The target is phosphoheptose isomerase from a Flavobacteriaceae bacterium, or possibly one domain of it. The site is a stretch of loops and strands where exposed hydrophobic side chains lie among polar and charged ones. Every structure and outcome here is a computed prediction, and none comes from an experiment.

Target sequence: MGKNFLSIRNEIESFGYQIISEDFNRPWGGFLVIDENQSRKFSNQFFDGLKIESLQITERLSPKVLIINPNSKLSWQYHLRRAEIWSIYKGPVGIIRSKNDSQNNMEIIDSGNQIKIKQGERHRIIGLKTPAIIAEIWQHTDSKNPSDENDIIRLEDDFGR

Starting binder, a helical minibinder of 74 residues: SSFDFLASLTDEQLEQYYALGAKAFDEFMAEFKKQNPDVSSEAEAYSNPEFAYQYLLFMEELEADFRKYLEEQQ

In silico complex, binder last:
Amino acid sequence: MGKNFLSIRNEIESFGYQIISEDFNRPWGGFLVIDENQSRKFSNQFFDGLKIESLQITERLSPKVLIINPNSKLSWQYHLRRAEIWSIYKGPVGIIRSKNDSQNNMEIIDSGNQIKIKQGERHRIIGLKTPAIIAEIWQHTDSKNPSDENDIIRLEDDFGR
Amino acid sequence: SSFDFLASLTDEQLEQYYALGAKAFDEFMAEFKKQNPDVSSEAEAYSNPEFAYQYLLFMEELEADFRKYLEEQQ
Repeated sequence: MGKNFLSIRNEIESFGYQIISEDFNRPWGGFLVIDENQSRKFSNQFFDGLKIESLQITERLSPKVLIINPNSKLSWQYHLRRAEIWSIYKGPVGIIRSKNDSQNNMEIIDSGNQIKIKQGERHRIIGLKTPAIIAEIWQHTDSKNPSDENDIIRLEDDFGR
Repeated sequence: SSFDFLASLTDEQLEQYYALGAKAFDEFMAEFKKQNPDVSSEAEAYSNPEFAYQYLLFMEELEADFRKYLEEQQ
């Protein structure tokens, strides 16, 4: 996956996006942070032209591209100051969601499908056989204290057996 | 934790892990189809209710096997 990070980064840039920061040192893969001023372009391309006004809970949206290594898992987690919407740009990818701390069965979602993650909803992404790419928009829920990378509650890293 | 283990790998070791994972996945998929004869394609496997559970078990085994391989290299 590390070898392909630059290739994916170049592809995203070729669409005309400004990448304002990136992190590819995560064990599960990495992410690209897209300029928030390009949220309308991002939604048009990855979310079937959804109007950003319909996505805004507060006024702020933060677009990102997630790169998921094969056979990997993100933490079982939730966020207190944002909701999220995901479009699977290149799948398939595994997703586990729950209203509580117990993990439900994994859903396998293929390219072109969208997933909504509510504020406080527990979720985990699971890399399958091939690399996956997810277009993500953070929907900030607290205008006075917007979400950030530290807005994460990580639960124990197990599969709920 | 699984997160800490994968984060500790060198780029070379992580590439080995992915290569072994791809090969092991082919074997896992072949066995899954054998045990679930109504599944004739990868797409049908992904739709099978048992697949998600079995895949998570496969991931745990893959990681455990790779940990053992690395310990034996020391």

The binder's fourth helix lays F51, A52, Y55, L56 and M59 across the target's I108, M106, L128 and I126. Each design is compared with the reference, the best design so far, which is initially this one.

The first design combines A7G and A52V, and ranks lower. Binder A7 rests on target P27 and A52 on M106, but the variant has no reliable pose. Glycine may loosen the first helix, or branched valine may crowd M106, and the two cannot be separated.

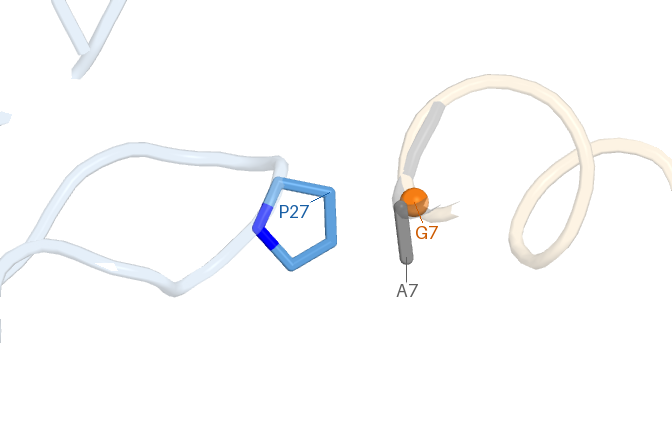
A7G beside target P27, with the old side chain gray, the new one orange and target residues blue. The close-ups each come from a single predicted structure, whose polar contacts are dashed; the discussion ignores those that don't recur across predictions.

F25E with Y46L is expected to enhance affinity, and becomes the reference. Glutamate keeps the phenylalanine's contact with target K129 and adds hydrogen bonds to that residue's backbone and to N71. Leucine covers target P92 and I108 as tyrosine did. Elsewhere, binder S2 bonds to D157 and E63 pairs with K73, while Y55 loses its bond to the G127 backbone. This design alone cannot apportion the credit.

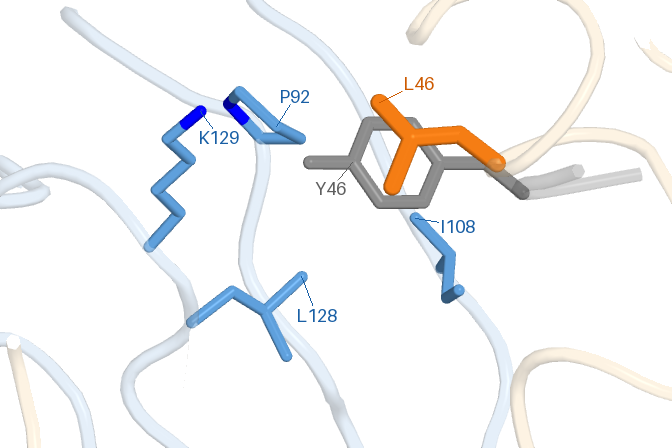
Y46L with target P92, I108, L128 and K129.

Y18F together with E25K ranks far lower, leaving no dependable pose. Phenylalanine lacks the hydroxyl that binder Y18 offers to the backbone of target P27, and lysine brings a positive charge up to target K129. Either could be responsible.

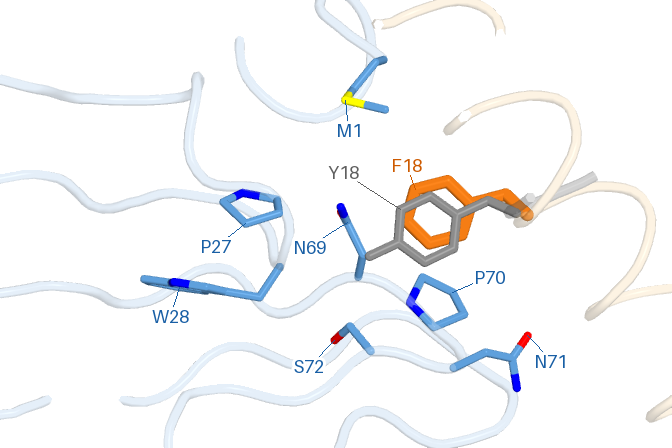
Y18F, overlaid on the reference pose, near target P27, N69 and S72.

M59Q is predicted to be very harmful. The methionine lies against target N71, S72, K73 and I126, and with glutamine the binder cannot be placed with confidence. Despite the polar neighbors, this spot seems to need a flexible hydrophobic chain, probably because an amide is costly to bury beside I126.

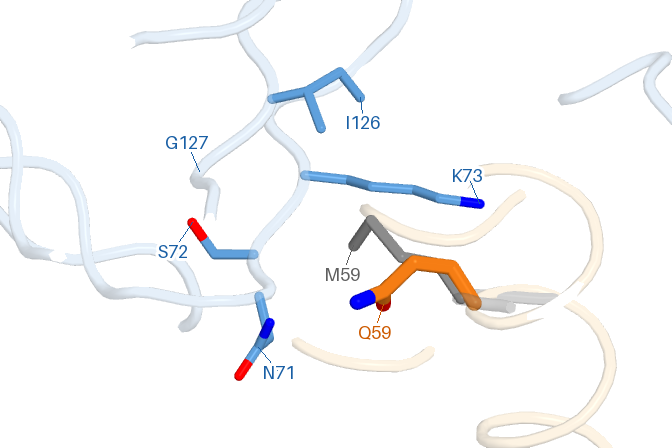
M59Q, overlaid on the reference pose, among target N71, S72, K73 and I126.

With Y55F, the design is expected to be a much weaker binder. The ring still sits on target L128 and also meets M106, but the hydrogen bond to N71 goes with the hydroxyl. Binder S2, F3 and E42 lose contacts too, suggesting that this bond helps seat the whole binder.

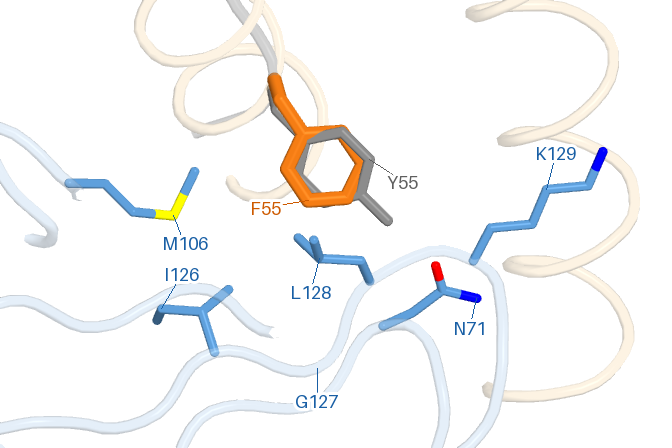
Y55F with target N71, M106 and L128.

E60Y ranks far lower. Binder E60 leans on target F159, which might seem a natural partner for a ring, yet no trustworthy pose emerges. The added bulk or lost charge may matter, but the contacts do not settle it.

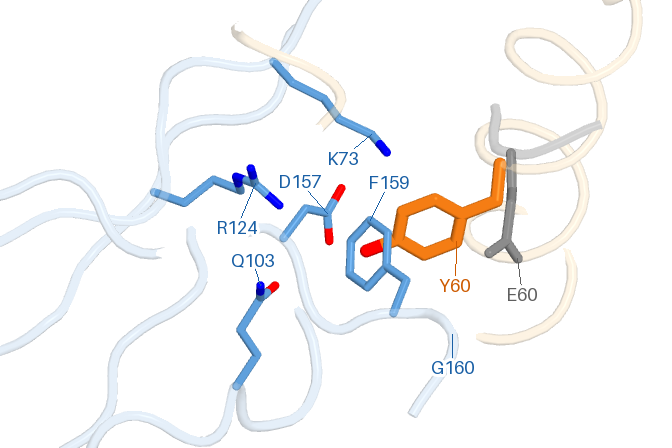
E60Y, overlaid on the reference pose, near target K73, D157 and F159.

E63P is expected to reduce affinity sharply. The salt bridge to target K73 disappears, proline makes no lasting contact, and the pose shifts, taking binder S2 away from K73 and D157. Proline also disrupts helical hydrogen bonding, so the damage may go beyond the missing charge.

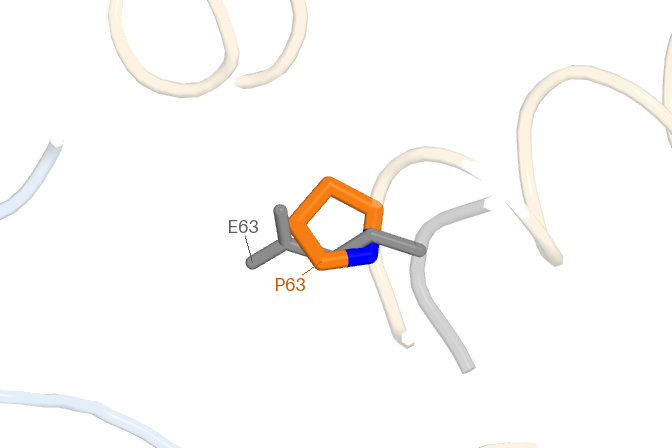
E63P, with the old binder overlaid on the new pose and no target residue close enough to draw.

F3Y ranks higher and is carried forward. Where phenylalanine touches target L74 and S75, tyrosine keeps S75 and reaches P27, W28 and R154. A ring with a polar tip plausibly suits this mixture of nonpolar and charged neighbors, although no hydrogen bond from the hydroxyl is evident.

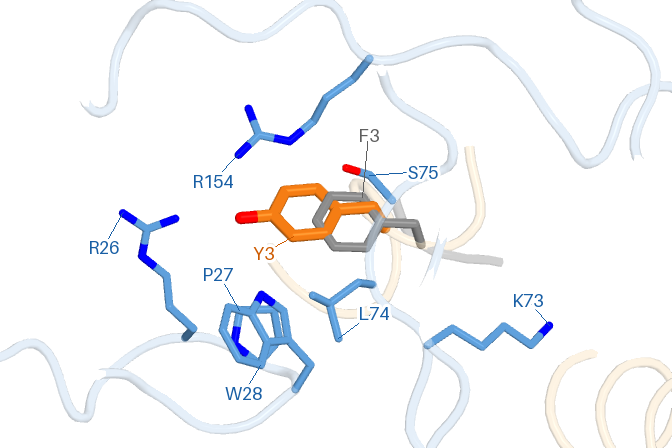
F3Y with target P27, W28, L74, S75 and R154.

Restoring the original tyrosine with L46Y is predicted to be harmful. It retains leucine's contacts with target P92 and I108 and even adds L128, so the contacts do not explain the drop. The result does suggest that leucine contributed to the earlier paired gain.

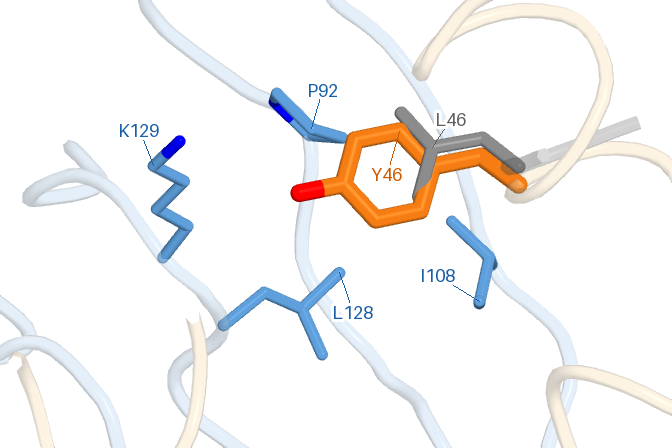
L46Y with target P92, I108, L128 and K129.

M59Q, now in the reference carrying Y3, again ranks far lower. Methionine's fit against target N71, S72, K73 and I126 gives way to an uncertain pose, so the better first helix evidently cannot compensate.

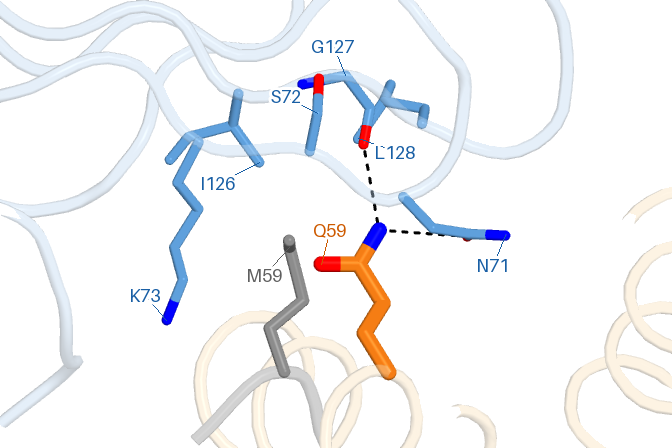
M59Q with target N71, S72, K73, I126 and L128.

D4M is expected to give a much weaker binder. Binder D4 lies near the like charge of target E156, so removing it looks attractive, but the variant finds no convincing pose. The contacts offer no reason, though aspartate may help stabilize the start of its helix.

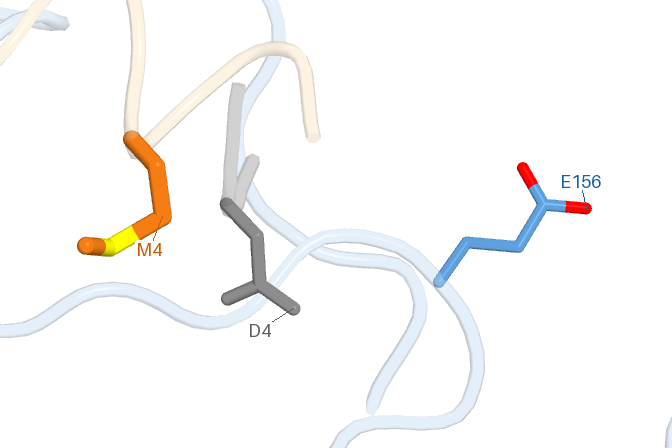
D4M beside target E156.

Y55Q is predicted to reduce affinity greatly, and its pose is unresolved. Glutamine can form hydrogen bonds, but it has no ring to cover target M106 and L128 while reaching N71. Taken with Y55F, this implies that the position needs both ring and hydroxyl.

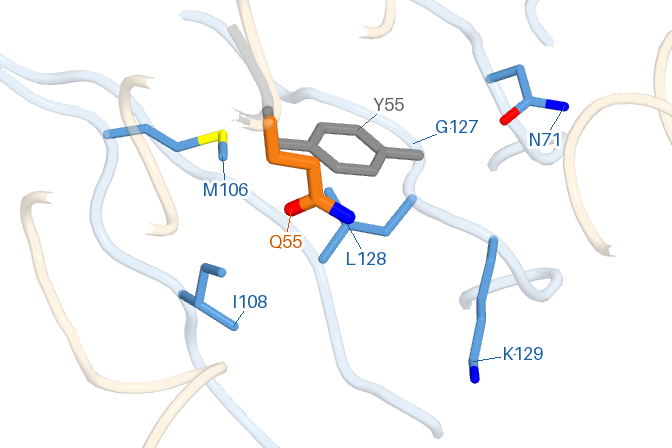
Y55Q with target N71, M106 and L128.

S1G is predicted to be harmless, ranking about level, and the reference stays. Serine only grazes target E156 and D157, and glycine does much the same, also brushing D158. A new backbone hydrogen bond from binder Y3 to D157 brings no clear benefit.

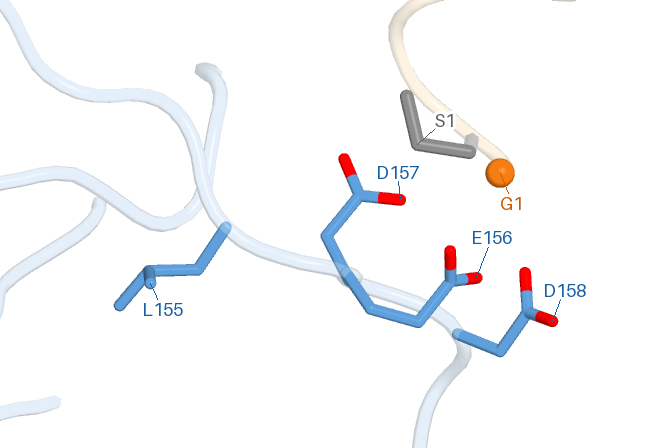
S1G near target E156, D157 and D158.

E25M ranks far lower and yields no credible pose. Methionine's side chain cannot replace glutamate's hydrogen bonds to target N71 and the K129 backbone, and a flexible nonpolar chain apparently offers too little in exchange.

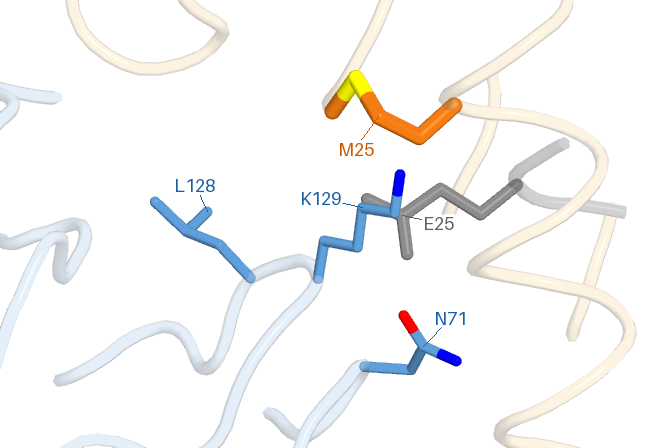
E25M with target N71, L128 and K129.

Pairing L9F with E25Y is expected to reduce affinity. Binder position 9, in a loop, makes no sustained target contact with either side chain. Y25 lies against target K129 without glutamate's hydrogen bonds. Binder Y55 gains I126 and the G127 backbone, while E42 loses its salt bridge to K129 and L46 leaves I108. Neither change can be blamed from this design alone.

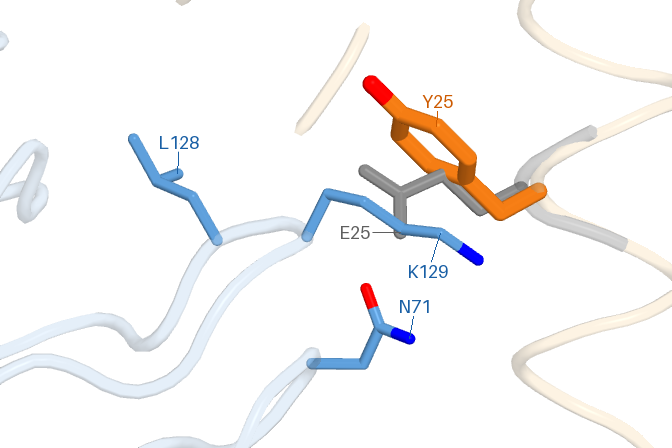
E25Y with target N71, L128 and K129.

F51W with E60W ranks far lower, and the binder docks differently. W51 gives up the phenylalanine's hold on target I108. Position 60, beside target R161 in this reference, now meets N69, P70 and P131. The large rings may not fit the original arrangement, though their separate effects are unknown.

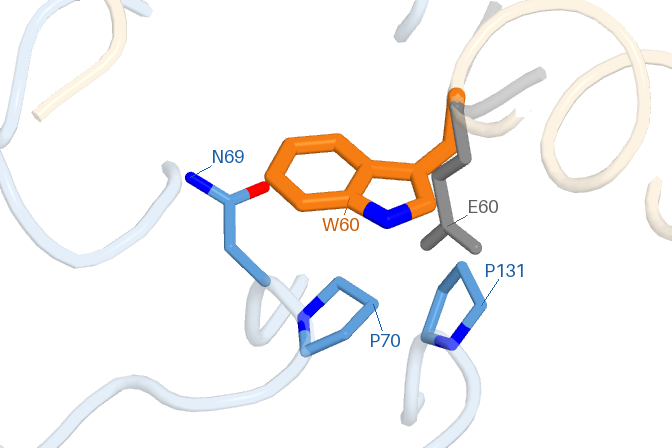
E60W near target N69, P70 and P131, with the old binder overlaid on the new pose.

On its own, E25Y is predicted to be helpful and becomes the reference. The same contacts are traded as in the pairing with L9F: Y25 rests on target K129, and binder Y55 gains I126 and a hydrogen bond to the G127 backbone, at the expense of E42 with K129 and L46 with I108. A ring along the lysine and a better-seated Y55 seem to outweigh glutamate's bonds. That points to L9F as the earlier liability, perhaps through the binder's own fold.

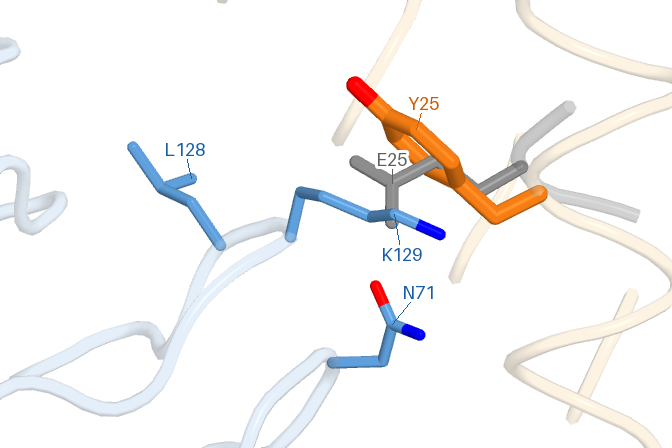
E25Y with target N71, L128 and K129.

Y3W plus L14F ranks far lower. Tryptophan keeps target S75 and R154 and picks up L74, but loses P27 and the backbone bond to D157. F14 only skims P27, where leucine sat snugly. Both changes loosen the grip on that proline, a plausible cost that new contacts from binder Y17 and E42 do not offset.

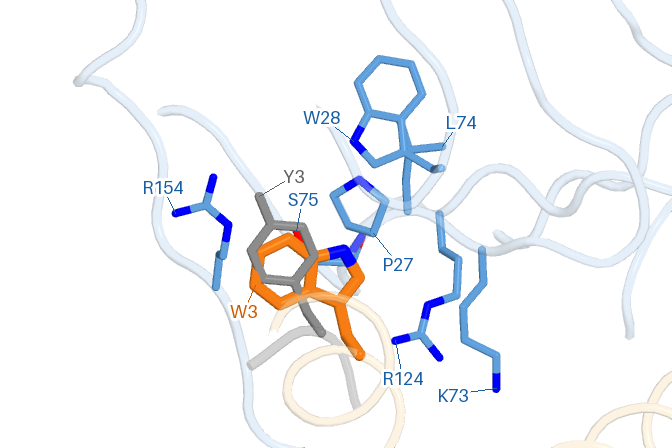
Y3W with target P27, L74, S75 and R154.

The best design overall carries F3Y, F25Y (by way of glutamate) and Y46L. It ranks far higher than the start, with a confidently predicted interface.

Final sequence: SSYDFLASLTDEQLEQYYALGAKAYDEFMAEFKKQNPDVSSEAEALSNPEFAYQYLLFMEELEADFRKYLEEQQ

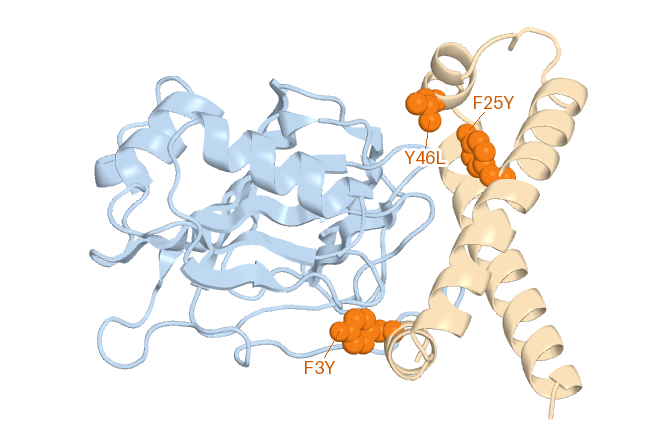
The final complex, with the target pale blue, the binder pale orange and side chains that differ from the start as orange spheres.

For this target, the predictions favor a hydrophobic helix face with carefully placed polar groups. Binder position 55 needs tyrosine, its ring on target M106, I126 and L128 and its hydrogen bonds reaching N71 and G127. Position 59 prefers methionine to glutamine beside I126. Binder F51, A52 and L56 complete that face, though none is tested singly. Around it, the predictions favor tyrosine at 3 against target P27 and R154, tyrosine at 25 along K129, and leucine at 46 on P92. The best design also keeps binder L14 and Y18 on P27, S2 bonded to K73, D157 and D158, and salt bridges from D26 to K129 and from E63 to K73.

The predictions argue against proline at binder position 63, large rings at 60, methionine at 4 or 25, and probably phenylalanine at 9. An extra contact or the removal of a like charge is not enough to expect stronger binding.